# A nanobody against an FeS cluster biogenesis domain-containing protein

The surface this nanobody covers on its target, an FeS cluster biogenesis domain-containing protein from Bacillota, consists mostly of loops, beside a short acidic stretch of strand.

Target sequence: MVVPQVDLQVNLSEQALEYIKEHGGILTLDEAPQTGCCTNIVFIGAHSGKPEEEGYFGVKEQDEILIYYDPYVIKKDKHYEVVLEGILKWQTLRVY

Starting nanobody: QVQLVESGGGLVQPGGSLRLSCAASGFTDEIIRMAWFRQAPGKEREGVSWLRTYSGRTTYVDSVKDRFTISRHNANNTVYLQMNMLKPEDTAIYYCAALVLTDSYTYGDEFDYWGQGTQVTVSS

Here is the predicted structure of the unmutated complex.
């Protein structure tokens, strides 16, 4: 199986970067669960930690963290921004 | 040359089971998603299930969850839809669809390739 050649272009907000560093220094960019059934429109989600299945993920070291990304859903010419939203124990990472 | 061919449709009683097959042939690009859609008379075509071939991840429309199972045999490029506990509302023409990896433009609403469909009728 040939993994797609996608050059990930991503910017992390300071708050997102600090959150990721405090939670193991690993970020995963994957298909968001809100992508709904049976359409080709795919939204990208973010979470701290490794993906459940790593075998097809790309890996990039950036900003002193490791970023795992799904090359089958990342668009090659899109710049992504990862931000931290929410407060205290209800914080979540979002991708734009 | 590129083809998706559905088979396995038929007439079945409520509560019964059918297994649909979709044979893919002639593809030179990597297939990254396979899906089943269905269209009942007088209704718009709706998605039923899809499979991400590279991860094995599956998704189902709520009305078929726990009754239908999508699967793939890598060796023969065939995707299946196991349909259990069939209901009259499952009556439709079922279509197989495929998305291939060519560039980032594959994120549109439409699958690249479609079969001609196979009829499933659930009736007493």
């Amino acid at each position: 199986m040939v993994v797609p050649q996608v050059d990930l272009q991503v910017n992390l907000s300071e708050q997102a970067l600090e959150y990721i560093k405090e939670h193991g220094g690993i970020l995963t960019l994957d298909e968001a669960p809100q992508t709904g059934c049976c359409t080709n429109i795919v939204f990208i989600g973010a979470h701290s930690g490794k993906p459940e299945e790593e075998g097809y993920f790309g890996v990039k070291e950036q900003d002193e963290i490791l970023i795992y990304y799904d090359p089958y859903v990342i668009k090659k010419d899109k710049h992504y921004e990862v931000v931290l939203e929410g407060i205290l124990k209800w914080q979540t990472l979002r991708v734009y | 040359q590129v083809q998706l061919v559905e088979s396995g449709g038929g007439l079945v009683q409520p509560g019964g089971s059918l297994r649909l097959s979709c044979a893919a042939s002639g593809f030179t690009d990597e297939i990254i998603r396979m899906a089943w859609f269905r269209q009942a008379p007088g209704k718009e075509r709706e998605g039923v299930s899809w499979l991400r071939t590279y991860s094995g991840r599956t998704t189902y429309v709520d009305s078929v969850k726990d009754r239908f199972t999508i699967s793939r045999h890598n060796a023969n490029n065939t995707v299946y839809l196991q349909m259990n506990m069939l209901k009259p509302e499952d009556t439709a023409i079922y279509y197989c669809a495929a998305l291939v990896l060519t560039d980032s433009y594959t994120y549109g609403d439409e699958f690249d390739y479609w079969g001609q469909g196979t009829q499933v009728t659930v009736s007493s």

Numbering is sequential along each chain, not by an antibody scheme. At the start, the binder's CDR2 faces target D30, E31, C37, C38 and Y56, its CDR3 reaches target P4, N40, I41 and V73, and all three CDRs meet target Y72.

All structures and binding effects here are computed predictions, not laboratory measurements. Substitutions are in the binder, and each mutant is built on and compared with the reference, the best design so far.

## 1. R52Q

R52Q, in CDR2, is predicted to improve binding. The arginine packs against target E31 and forms a salt bridge with it, whereas glutamine makes a hydrogen bond. A shorter, neutral donor may fit more easily beside this carboxylate. The mutant becomes the reference.

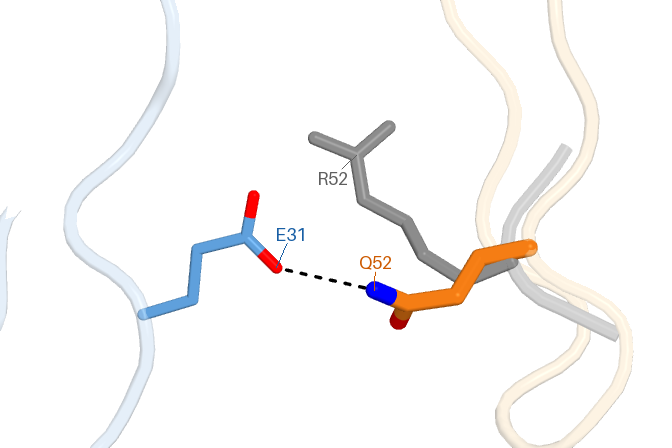
R52Q near target E31, with the old side chain gray, the new one orange and target residues blue. Dashes in these pictures mark polar contacts in a single prediction; the description keeps to bonds found in a majority of the models.

## 2. R33Y, Y107P, G108V

R33Y in CDR1, with Y107P and G108V in CDR3, leaves predicted binding about the same. Binder R33 forms a salt bridge with target E31 and hydrogen bonds to T39 and N40; tyrosine hydrogen-bonds to E31 and lies against V42 and V73. Binder position 107 moves from target K75 to V73, and position 108 trades backbone hydrogen bonds with target N40 and I41 for contact with V42.

The pose shifts, bringing framework residues onto target C38, T39 and I41 while other CDR contacts disappear. Gains and losses may cancel, and the reference stays.

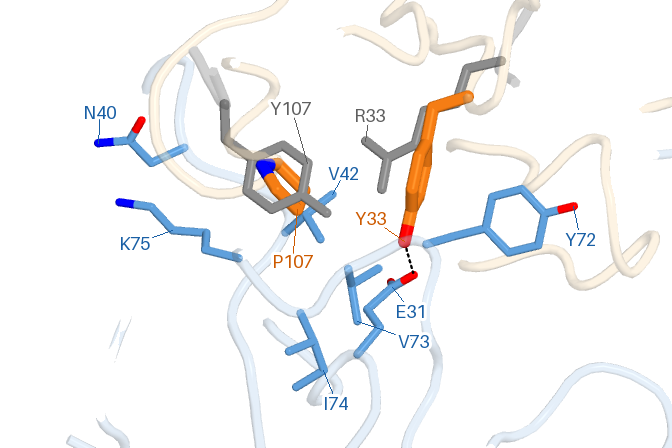
R33Y and Y107P with target E31, N40, V42, V73 and K75.

## 3. F111Y

In CDR3, F111Y is computed to be strongly unfavorable and is discarded. The phenylalanine rests on target N40, but the mutant yields no reliable complex. The added hydroxyl may lack room or a hydrogen-bonding partner.

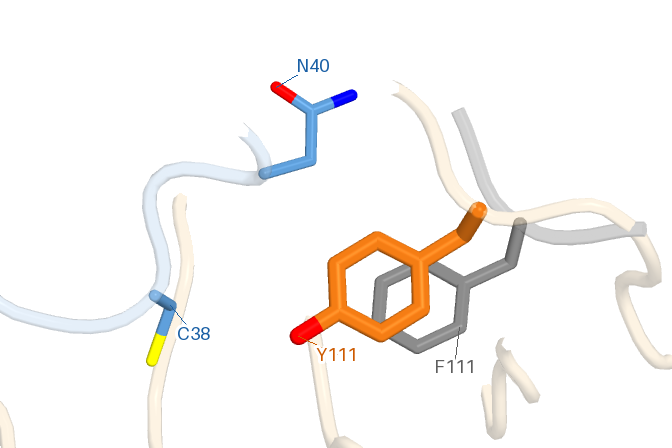
F111Y beside target C38 and N40.

## 4. Y54R, L99R, E110G

Combining Y54R in CDR2 with L99R and E110G in CDR3 is predicted to impair binding severely. In the reference, binder Y54 lies against target M1, Y56 and Y72, while binder L99 and the E110 backbone engage target N40. The mutant cannot be placed with confidence. New charges at two packing positions could be responsible, but the three effects cannot be separated. None is kept.

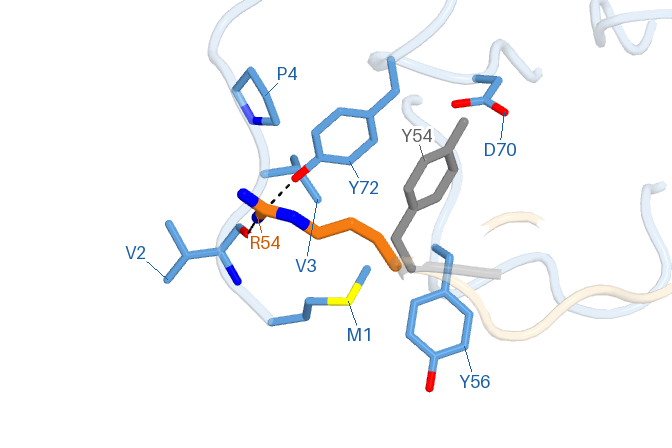
Y54R with target M1, Y56, D70 and Y72.

## 5. W50L

The CDR2 substitution W50L is computed to be favorable and is carried forward. Leucine keeps the tryptophan's contact with target C38 but gives up its hydrogen bond to Q34. Elsewhere, binder Y105 gains contact with target P4 and V6, and binder E110 loses its bond to target N40. A smaller hydrophobic side chain may let the binder settle better against the cysteine loop.

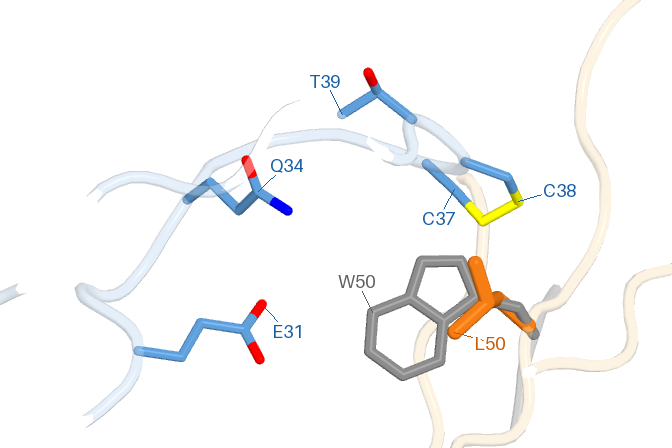
W50L near target Q34, C37 and C38.

## 6. Y54W

Y54W is predicted to improve binding and joins the reference. Like tyrosine, tryptophan contacts target Y56 and Y72; it leaves M1 but reaches V73 and hydrogen-bonds to D70. Binder Y105 loses contact with target V6. The indole seems well suited here, offering a broad face to the tyrosines and an NH donor to the aspartate.

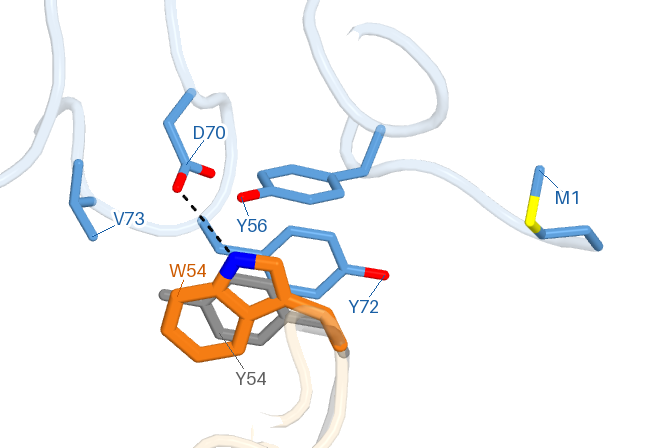
Y54W among target M1, Y56, D70, Y72 and V73.

## 7. I32V, S55I, L99M

Together, I32V in CDR1, S55I in CDR2 and L99M in CDR3 are computed to be highly unfavorable. The original residues touch target Y72, Y56 and N40, respectively, and the mutant has no dependable pose. Altered side-chain shapes may disturb a close fit, though no single substitution can be blamed. The reference is unchanged.

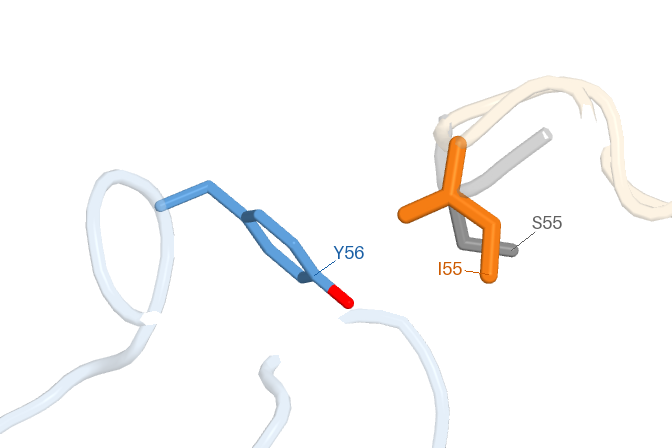
S55I next to target Y56.

## 8. R57V

A large loss of binding is predicted for R57V, in CDR2. Arginine forms a salt bridge with target D30 and a hydrogen bond to Y56, while valine makes no lasting contact. Binder Y107 gains target V42, but binder D109 leaves target I41. The site appears to need arginine's reach and charge, so R57 stays.

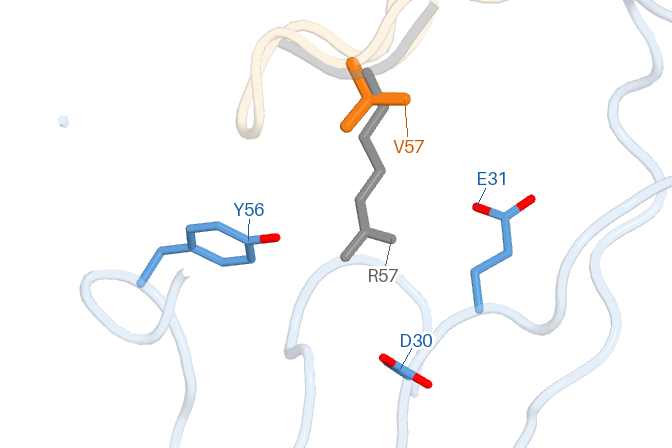
R57V with target D30, E31 and Y56.

## 9. R33M

R33M is predicted to impair binding sharply and is set aside. The arginine pairs with target E31 and hydrogen-bonds to the T39 backbone. Methionine is also long and flexible but can supply neither interaction, which may explain why no credible pose emerges.

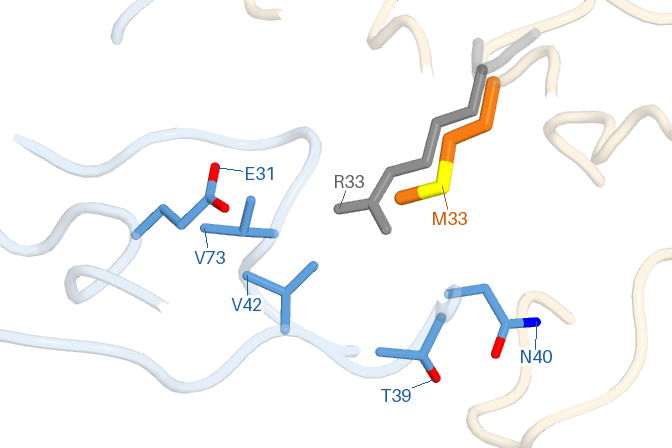
R33M near target E31, T39 and N40.

## 10. S104G, Y105R, T106D

Three adjacent CDR3 substitutions, S104G, Y105R and T106D, are computed to be favorable as a set. Where serine only grazes target K76, glycine bonds to it backbone to backbone. Tyrosine rests on target P4, whereas arginine hydrogen-bonds to the Q5 and P71 backbones and lies along Y72, V73 and I74. Threonine has no consistent partner, but aspartate forms a salt bridge with target K75.

Binder D103 also gains a salt bridge with target K76, and binder R33 a bond to the target N40 backbone. The loop now appears to complement both lysines. Individual contributions are unresolved, and all three enter the reference.

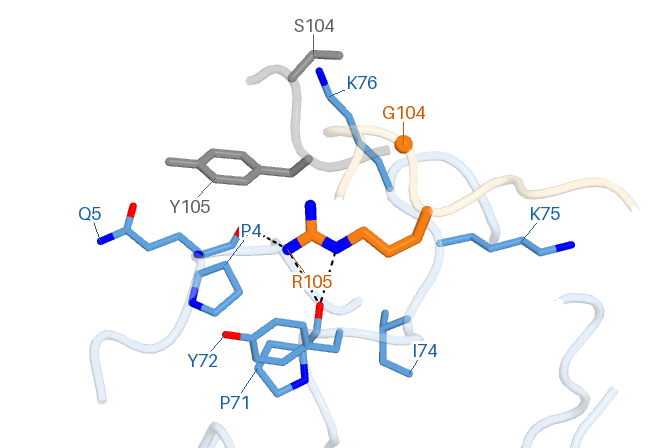
Y105R and S104G with target Q5, P71, Y72, I74 and K76, the old binder overlaid on the new pose.

## 11. R105L

R105L is predicted to impair binding and is not retained. Leucine touches only target I74, losing the arginine's backbone hydrogen bonds and its contacts with Y72 and V73. Binder R33 and D103 also each lose a contact, though binder D106 gains one with target K75. Arginine's length and donor groups probably both contribute.

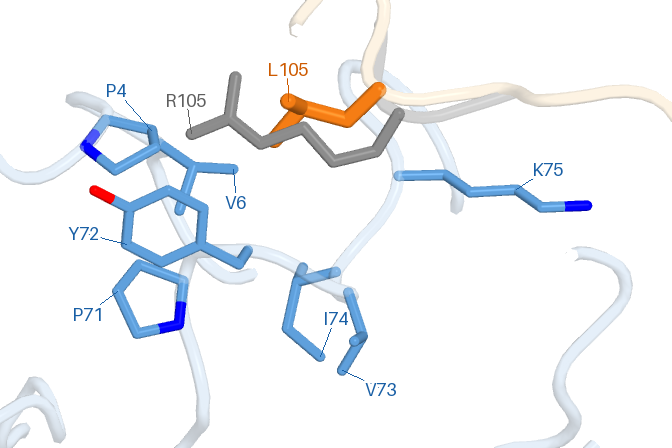
R105L with target P71, Y72, V73 and I74.

## 12. R33N

The computed effect of R33N is unfavorable, so the reference stands. Asparagine keeps a hydrogen bond to target N40 but lacks the arginine's packing and backbone bond there. Binder E110 regains its bond to target N40, while binder R57 and G104 lose theirs to target Y56 and K76. The short amide seems only a partial replacement.

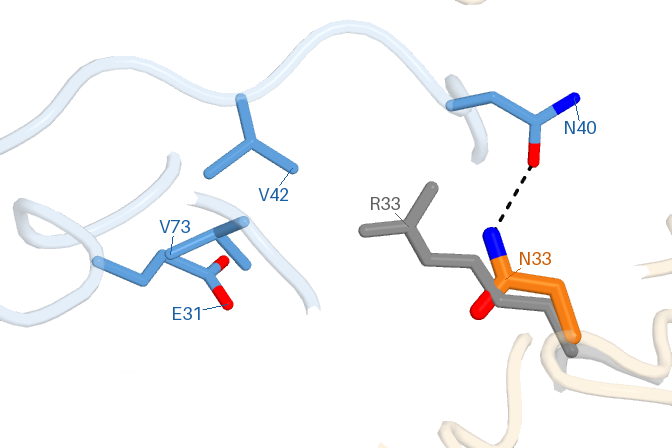
R33N near target E31 and N40.

## 13. R33T

R33T is computed to be strongly unfavorable and is dropped. Threonine keeps none of the arginine's contacts with target N40. Despite new contacts elsewhere, binder E30 leaves target Y72 and binder W54 leaves target V73. Position 33 seems to need both length and hydrogen bonding, which the tyrosine in mutant 2 also offers.

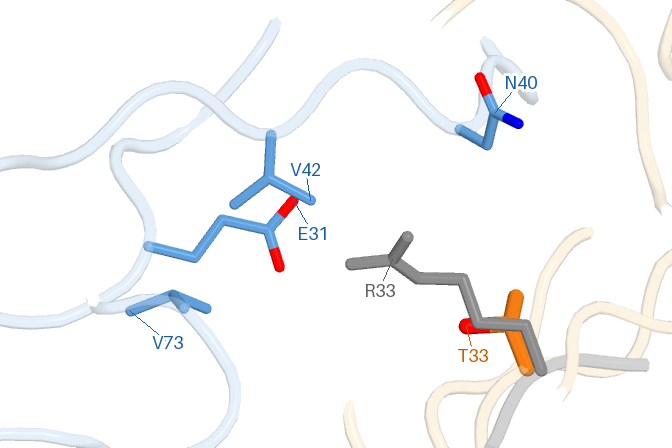
R33T with target E31, N40, V42 and V73.

## 14. G108N

For G108N, the prediction is impaired binding, and glycine stays. Both residues only brush target N40 and I41, so local contacts do not explain the result. Binder E110 gains a bond to target N40, but binder D103 and G104 release target K76, suggesting a change in CDR3 shape.

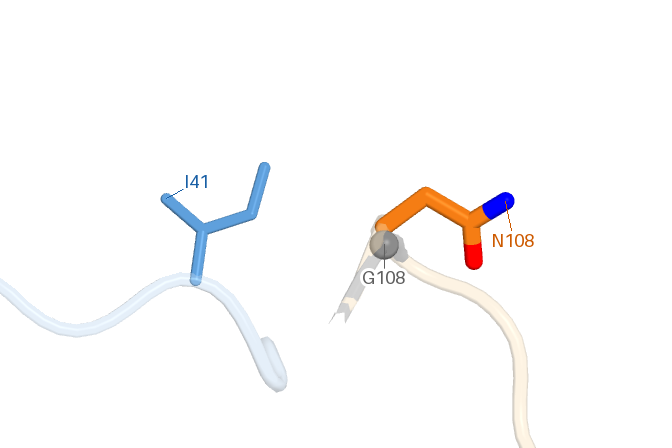
G108N beside target I41.

## 15. D109W

D109W, in CDR3, is predicted to impair binding greatly and is not adopted. Aspartate sits against target I41, whereas tryptophan spreads over N40, V42 and V73. Binder F37 gains target C38, but binder E30, R33 and D103 lose contacts with target Y72, N40 and K76, respectively. The bulky ring may make its contacts at the expense of the wider fit.

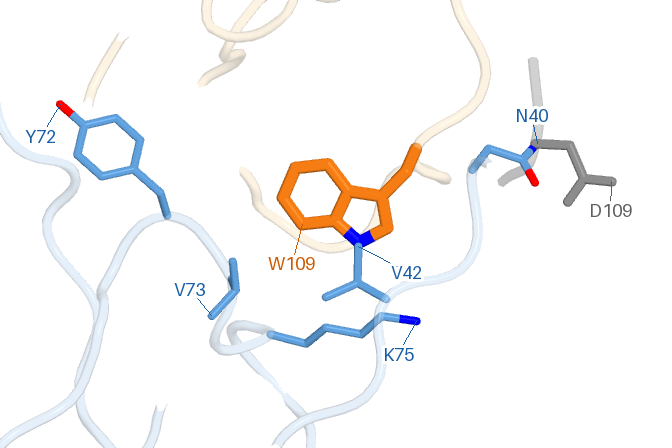
D109W with target N40, V42 and V73, the old binder overlaid on the new pose.

## 16. G108L

G108L is computed to be unfavorable and is left out. Leucine, like glycine, scarcely meets target N40 and I41. Binder E110 gains a bond to target N40, but binder R33, G104 and R105 lose bonds to target N40, K76 and Q5, respectively. Glycine may help this CDR3 conformation, although valine is tolerated in the different sequence and pose of mutant 2.

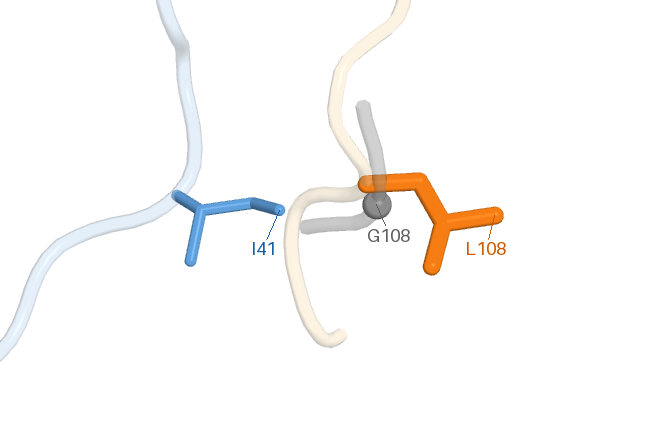
G108L beside target I41.

## What the target wants from a binder

The best design is mutant 10, carrying W50L, R52Q, Y54W, S104G, Y105R and T106D. It has a confidently modelled interface and is predicted to bind far better than the starting nanobody.

Final nanobody: QVQLVESGGGLVQPGGSLRLSCAASGFTDEIIRMAWFRQAPGKEREGVSLLQTWSGRTTYVDSVKDRFTISRHNANNTVYLQMNMLKPEDTAIYYCAALVLTDGRDYGDEFDYWGQGTQVTVSS

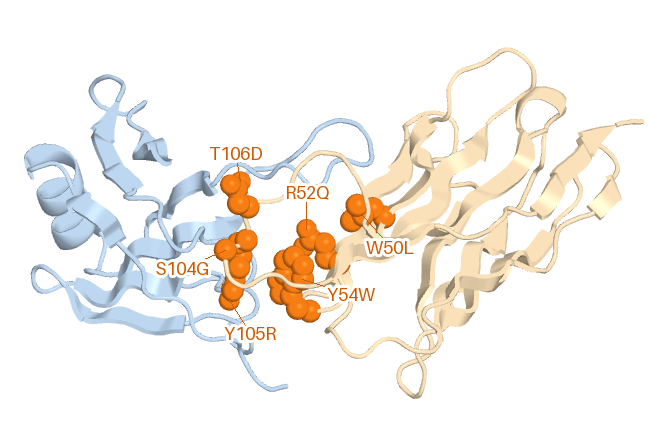
The whole final complex, with the target pale blue, the binder pale orange and side chains that differ from the start as orange spheres.

The predictions favor long, hydrogen-bonding arginines at three binder positions: 33 against target N40, 57 against target D30 and Y56, and 105 against the target Q5 and P71 backbones. In CDR2, they favor tryptophan at 54 for target Y56, D70 and Y72, leucine at 50 for target C38, and glutamine at 52. In CDR3, phenylalanine at 111 suits target N40, while aspartates at 103 and 106 with glycine at 104 match target K75 and K76, though these last three residues are not tested individually.

The predictions argue against short or nonpolar replacements for the three arginines, a hydroxyl on binder F111, tryptophan at 109, and asparagine or leucine in place of binder G108. They favor preserving the contacts spread across the CDRs over adding bulk at one site.